The target was RNA polymerase subunit sigma-24 from Actinomycetes, possibly a single domain of it. The site combined a face of beta strands with a neighbouring loop and an edge of helix, and the binder was an antibody Fv.

Target sequence: MTPVPRQAGIVRDFKVALEAGDVEALVSLLDPGVTAIADGGGQVSTTLRPIEGAERGARSLLLLQDRLKDLTILERTINGQPGLIAQQDGVTVSVYAFEVAGDRITRIWAVRNPEKLRPWTTG

Starting design: VH: EVQLVQSGAEVKKPGASVKVSCKASGYTFTSYDIHWVRQAPGQGLEWIGGIYPKIGIPFYRRKFQGRVTMTADTSTSTVYMELSSLRSEDTAVYYCARFEYKKVKLDYWGQGTLVTVSS VL: DVQVTQSPSSLSASVGDRVTITCRSSESLLDDLGDNLLSWYLHKPGKAPQLLIYEADKLESGVPDRFSGSGSGTDFTLTISSLQPEDFATYYCQQTLKLPLTFGQGTKVEIK

Structure prediction before any mutation:
């Protein structure tokens, strides 16, 4: 089990790598067997199967982020754990939640659902 | 042994709300999602939505947006689905089902909860 | 939304018959890994749906091998090689490629 302060540091490093578009930095933070779930929350058509692997995961998350210009990424608590939100014009458009084991990210949820993400914008 | 056990049948009047529970056992609750599917009398299966229990974030079919709320309690391994502003066409058997990510399937189902909406 | 349509809506058959049910999707269900994300279920009144086939042609654990799935892209078939008394039920296909998940209208298999 990764302590909360260490998990927060890993999530911050992920944020920095994501903002920089740095595939190699993202891959270094990911477990080789990481799974990444990108979900439009039932309102935006997205493929449901998780992306497996650090390289595919990193590249897919960067591609997903690149589709939304002018994003501001903020550190936030998601269901009691360190996570991120992405905002466009002050409106939360994505939530990133993480599962961490040791010093590596093992699961990522990148969820897009503007209506259901409103509570996270106040937090 | 994986099990999903749902709360019992409900009879409601139009305009009321119903909250159905789904208690999971036999697996790591936060490693799988829970989806909800219903079947009205004489009709086929209809997907309602689901929830990621690990992160507490639900997702809904658009027709139910605004009337459905799904929550997860990881301490009791239980998911709840609440449907408000009930109408007669909401009369159905409601199922919870476990969603397995890698094979993209609904593999284990609850026994179903009959919700009857009548005046 | 991805639409899936089953045919026929119902059929009558005898024990021992070979039964085929088709499912057509409004768009390809083939994902980036080469898997077709189409499931088949059996459903009897008063019971939960039972998963039979996932990824179009993969048999779920514990399901008898008289059930098989085939097809790719937009056209899929469930086959029951020799119908048994417990197989009289309604069958549903379901696409799992995209949210919202969608089911076919169902095919009721009745005793002749």
């Amino acid at each position: 089990m990764t302590p909360v302060p260490r998990q927060a540091g890993i999530v911050r490093d992920f944020k920095v790598a994501l903002e920089a578009g740095d595939v190699e930095a993202l891959v270094s933070l990911l477990d080789p067997g990481v799974t990444a779930i990108a979900d439009g929350g039932g309102q935006v058509s997205t493929t449901l199967r998780p992306i497996e692997g650090a390289e595919r995961g990193a590249r897919s998350l960067l591609l997903l982020q690149d589709r939304l210009k002018d994003l501001t990424i903020l550190e936030r608590t998601i269901n009691g754990q360190p996570g991120l939100i992405a905002q466009q014009d002050g409106v939360t458009v994505s939530v990133y939640a993480f599962e961490v084991a040791g010093d590596r990210i093992t699961r990522i949820w990148a969820v897009r659902n503007p209506e259901k993400l409103r509570p996270w914008t106040t937090g | 042994e994986v099990q999903l056990v749902q709360s019992g049948a409900e009879v409601k009047k139009p305009g009321a709300s119903v909250k159905v529970s789904c208690k999971a056992s036999g697996y790591t609750f936060t490693s799988y999602d829970i989806h909800w599917v219903r079947q009205a009398p004489g009709q086929g299966l209809e997907w309602i939505g689901g929830i990621y229990p690990k992160i507490g974030i639900p997702f809904y079919r658009r027709k139910f947006q605004g009337r459905v709320t799904m929550t997860a309690d990881t301490s009791t391994s239980t998911v709840y689905m609440e449907l408000s502003s009930l109408r007669s066409e909401d009369t159905a058997v409601y199922y919870c089902a476990r969603f397995e990510y890698k094979k993209v399937k609904l593999d284990y189902w609850g026994q179903g909860t009959l919700v009857t909406v009548s005046s | 939304d991805v639409q899936v349509t089953q045919s026929p809506s119902s059929l009558s058959a005898s024990v021992g018959d070979r039964v085929t049910i088709t499912c057509r999707s409004s768009e390809s269900l083939l994902d980036d890994l080469g898997d077709n994300l189409l499931s088949w279920y059996l459903h009897k009144p008063g019971k939960a749906p039972q998963l039979l086939i996932y990824e179009a042609d993969k048999l779920e654990s514990g399901v008898p091998d008289r059930f098989s799935g085939s097809g790719s892209g937009t056209d899929f078939t469930l086959t029951i090689s020799s119908l048994q008394p417990e197989d009289f039920a309604t069958y549903y296909c379901q696409q799992t490629l995209k949210l919202p998940l969608t089911f076919g209208q169902g095919t009721k298999v009745e005793i002749k």

Numbering runs sequentially along each chain; binder residues are marked VH or VL, and unmarked residues are the target's. All structures and binding changes were computed by a model, and none was measured.

At the start, CDR-H2 covered the strands, with VH Y52, VH K54 and VH I55 gathered around the target's W109. CDR-H3 and the light chain held the loop from T47 to P50, where VL D31, VL D35 and VL E55 formed salt bridges with R49. Each step mutated the template, meaning the best design so far.

Against the starting template, VH I55N lost heavily on predicted binding. The isoleucine in CDR-H2 had rested against A97 and W109, whereas the asparagine variant could not be placed reliably. A polar amide was probably a poor substitute for a hydrocarbon fitted to this nonpolar patch.

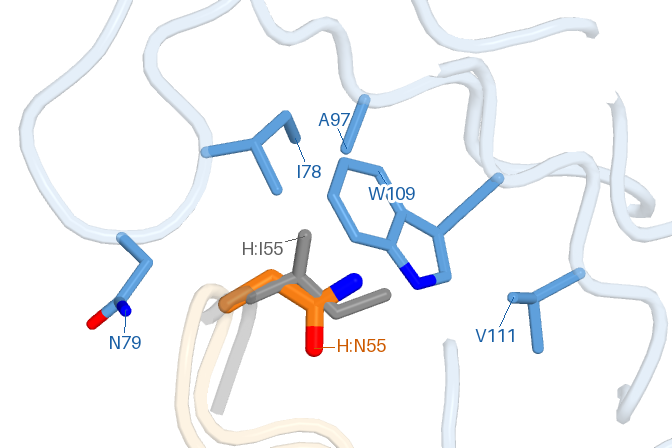
VH I55N overlaid on the template's pose near A97 and W109, with the old side chain gray, the new one orange and target residues blue. Only one of the repeated predictions is pictured each time, with dashes for its possible hydrogen bonds; the text follows the consensus of the predictions, so the two can differ.

Under VH Y101T, the predicted affinity moved upward. The tyrosine in CDR-H3 had touched I37 and P50, and threonine kept only P50. A compact side chain may have fitted more easily there, although the contacts alone did not explain the gain. The mutation was carried forward.

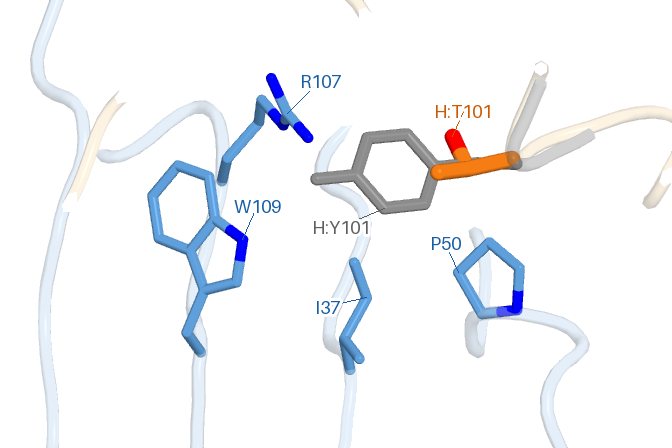
VH Y101T beside the target's I37 and P50.

The next step, VH F59Y, was a large computed regression from the template. This CDR-H2 phenylalanine had leaned on K116, and with tyrosine the binding mode became uncertain. Since the only addition was a hydroxyl, the ring tip may have lacked room or a hydrogen-bond partner for it.

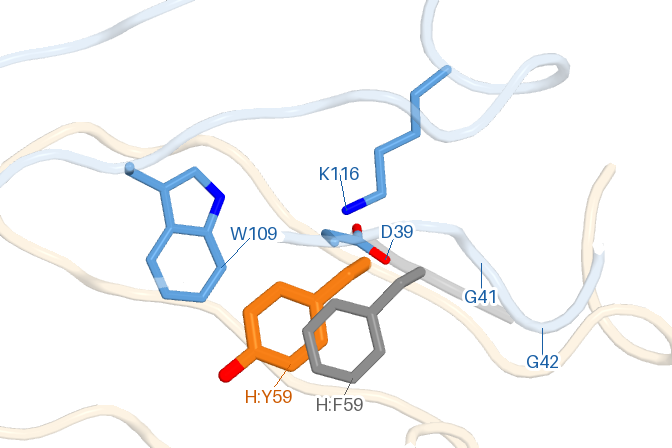
VH F59Y with the target's D39, W109 and K116.

Against the template, VH K102R likely tied on binding. Both CDR-H3 residues made a backbone hydrogen bond to R49, and arginine added a bond to the backbone of G33. Elsewhere, VH I57 picked up V95 while VH Q65 lost touch with E115. The exchange brought no apparent net benefit, and lysine stayed.

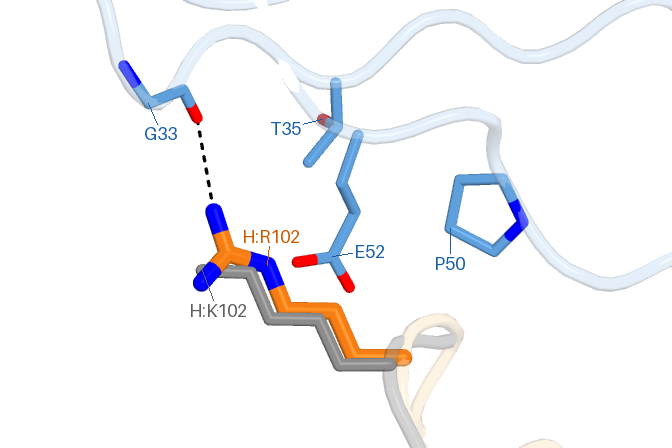
VH K102R near the target's G33, P50 and E52.

Under VH Y52F, the modelled affinity fell sharply. The tyrosine had lain against I37 and W109, and without its hydroxyl no dependable pose emerged. The ring alone thus seemed insufficient, perhaps because the hydroxyl served a polar neighbour such as D39.

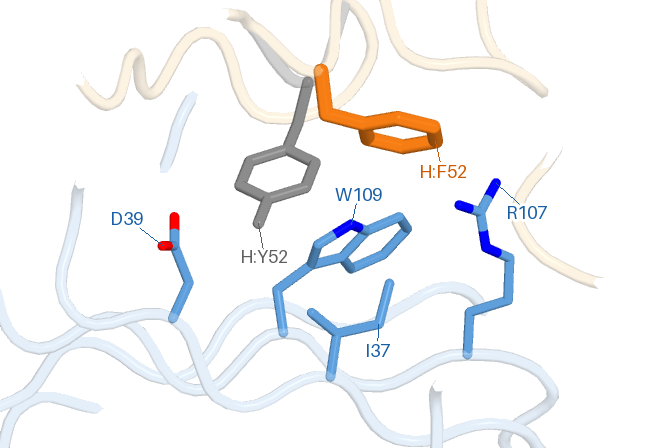
VH Y52F overlaid on the template's pose near I37, D39 and W109.

VH K54L came out as a severe regression in predicted binding. Lysine had made a backbone hydrogen bond to N79 and stretched along E99 and W109, while the leucine variant's placement was unresolved. Lysine offers both a long hydrocarbon stem for tryptophan and a positive tip near glutamate, a pairing that short, neutral leucine presumably could not replace.

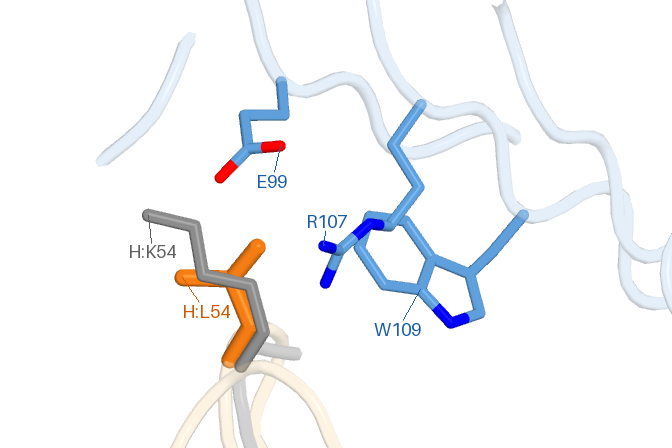
VH K54L with the target's E99, R107 and W109.

Set against the template, VH I55L was predicted to lose by a wide margin. Isoleucine had contacted A97 and W109 and made a backbone hydrogen bond to N79, but leucine gave no trustworthy complex. The two are equal in size and similarly nonpolar, which suggested that the position of the branch mattered.

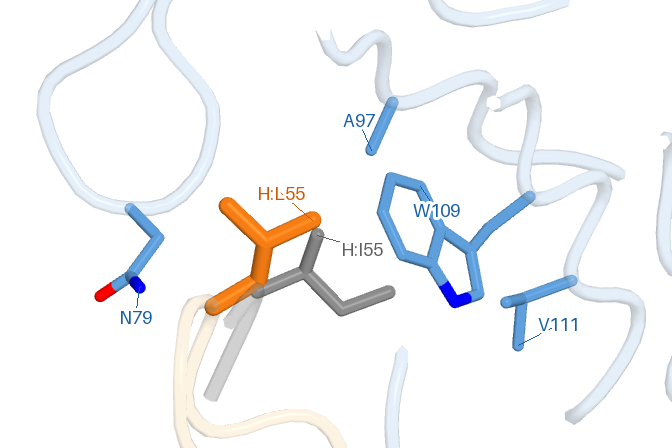
VH I55L overlaid on the template's pose near N79, A97 and W109.

With VH P53V, the expected affinity rose. Proline and valine each only grazed N79, so direct contact did not account for the result. Replacing the rigid proline may have let CDR-H2 settle its neighbouring side chains better on the strands. The mutation joined VH Y101T in the template.

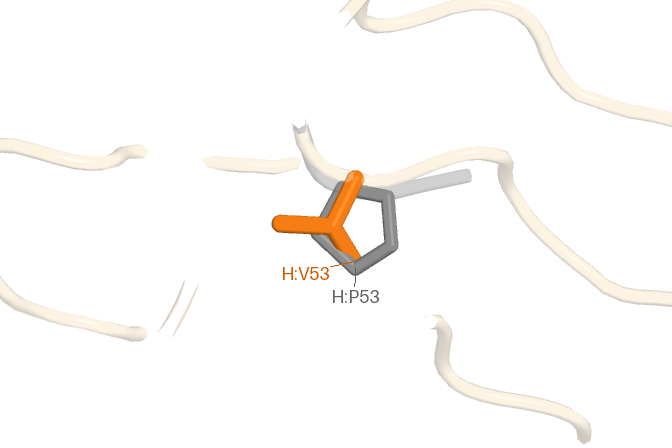
VH P53V, with no target residue close enough to be drawn.

The step to VH Y52M was a steep computed regression. In this template, the tyrosine had donated a hydrogen bond to D39 as well as meeting I37 and W109. Methionine kept W109 and reached K116, but gave up I37 and D39. Together with the phenylalanine result, this pointed to a need for the hydroxyl, held in place by a rigid ring.

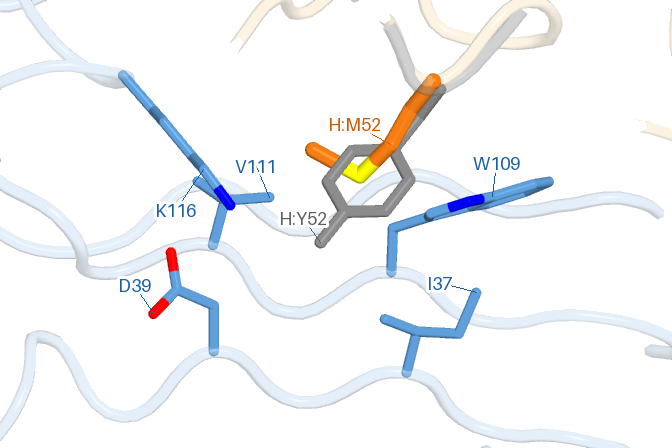
VH Y52M among the target's I37, D39, W109 and K116.

Against the template, VL L37T likely won on binding. The leucine in CDR-L1 had pressed on R49, which threonine scarcely reached. Meanwhile, VL D31 gained packing against R49, and VH T101 against I37. A smaller, more polar neighbour may have let the arginine sit more comfortably among its acidic partners. The mutation was kept.

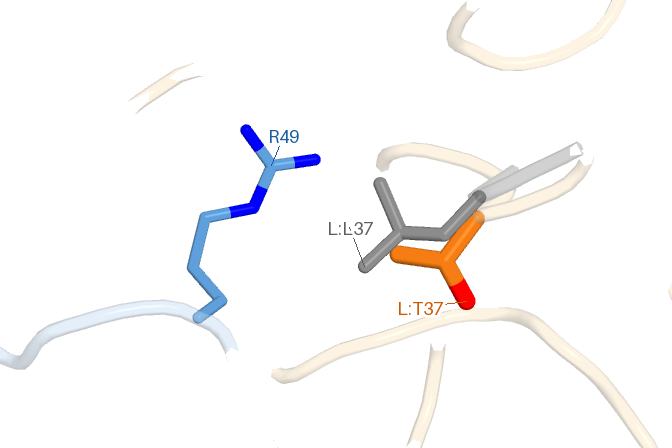
VL L37T beside the target's R49.

Under VL L97F, the predicted affinity hardly moved. Either residue in CDR-L3 lay against T47 and shared a main-chain hydrogen bond with L48, which needs no particular side chain and may explain the tolerance. Contacts of VH I57 with V111 and VH F59 with K116 dropped away. The template retained leucine.

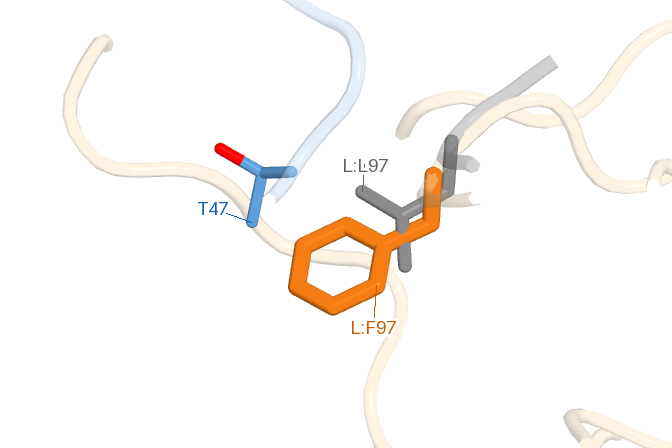
VL L97F beside the target's T47.

VH V104I amounted to no real change in computed binding. Isoleucine met L48 and R49 from CDR-H3 just as valine had, while VH I57 traded V111 for V95. The extra carbon seemed to be accommodated without adding anything useful, so valine remained.

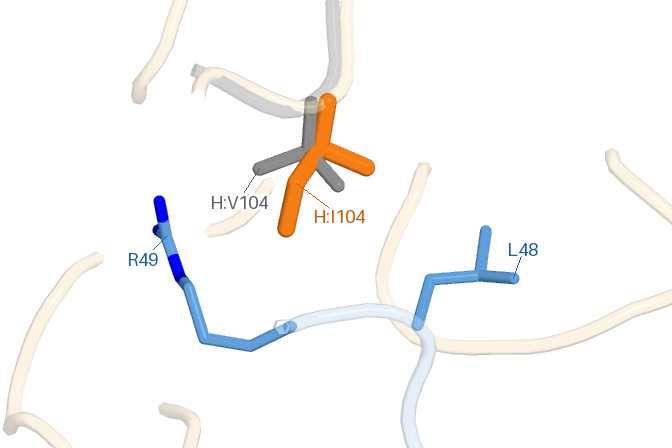
VH V104I with the target's L48 and R49.

Compared with the template, VH I55F lost badly on modelled binding. Isoleucine's fit against A97 and W109 gave way to a complex that could not be positioned with confidence. The ring was probably too bulky. With asparagine and leucine also disfavored, the position appeared to select for isoleucine's shape as well as its nonpolar character.

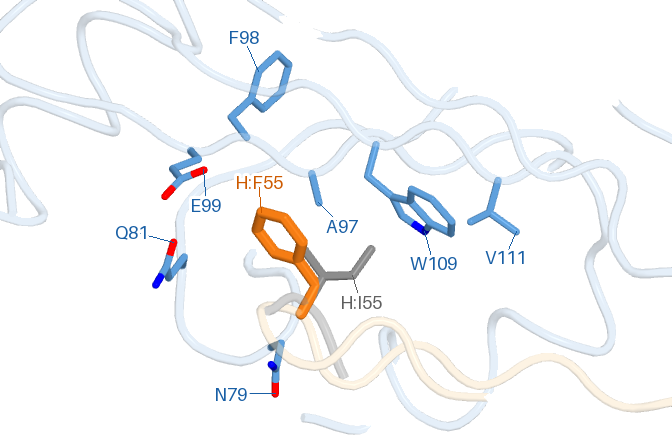
VH I55F among the target's N79, A97, W109 and V111.

Under VH V104L, the predicted affinity moved downward. Leucine still touched L48 and R49, but VH T101 came away from I37 and P50. Valine and isoleucine both branch next to the backbone, and leucine's more distant branch may have disturbed how CDR-H3 sat. The mutation was dropped.

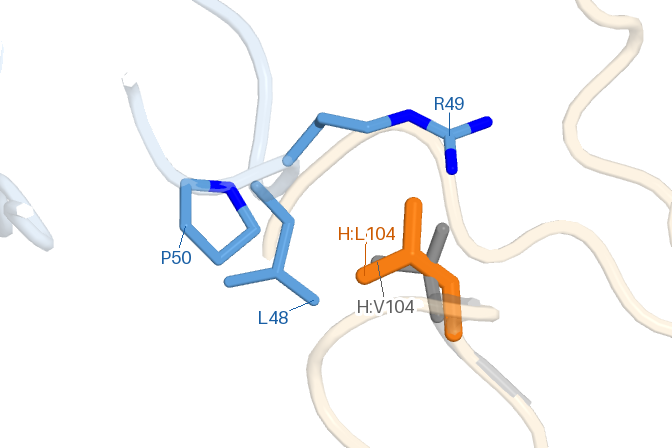
VH V104L near the target's L48, R49 and P50.

The best design of the series was VH P53V + VH Y101T + VL L37T. Its predicted binding was far better than that of the start, and its interface was modelled with confidence.

Final design: VH: EVQLVQSGAEVKKPGASVKVSCKASGYTFTSYDIHWVRQAPGQGLEWIGGIYVKIGIPFYRRKFQGRVTMTADTSTSTVYMELSSLRSEDTAVYYCARFETKKVKLDYWGQGTLVTVSS VL: DVQVTQSPSSLSASVGDRVTITCRSSESLLDDLGDNTLSWYLHKPGKAPQLLIYEADKLESGVPDRFSGSGSGTDFTLTISSLQPEDFATYYCQQTLKLPLTFGQGTKVEIK

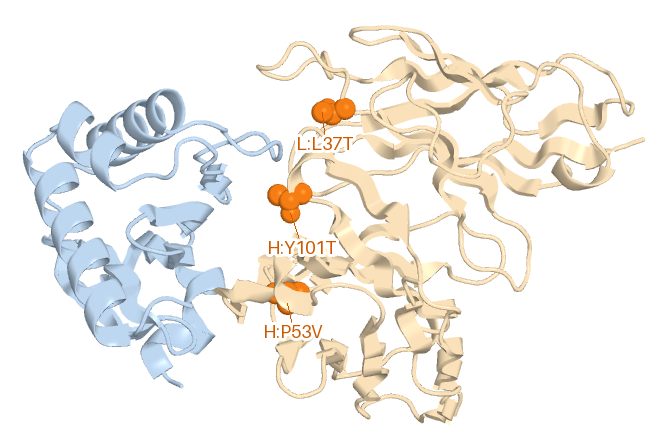
The final complex, with the target pale blue, the binder pale orange and the side chains of VH P53V + VH Y101T + VL L37T as orange spheres.

On the strands, the predictions favored a closely fitted CDR-H2 around W109. That meant tyrosine at VH 52 to cover I37 and bond with D39, lysine at VH 54 beside E99, isoleucine at VH 55 against A97, and phenylalanine at VH 59 against K116 on the adjoining helix. Every substitution tried at these positions was costly in the model, even the conservative ones.

On the loop, the favored design surrounded R49 with the acidic VL D31, VL D35 and VL E55, and gave L48 nonpolar partners in VH V104, VL L99 and VL L101, although of these only VH 104 was varied. The predictions preferred valine to proline at VH 53, and threonine to the larger starting residues at VH 101 and VL 37. They accepted lysine or arginine at VH 102, leucine or phenylalanine at VL 97, and valine or isoleucine at VH 104. They argued against leucine at VH 104 and, above all, against altering the shape or polarity of VH Y52, VH K54, VH I55 and VH F59.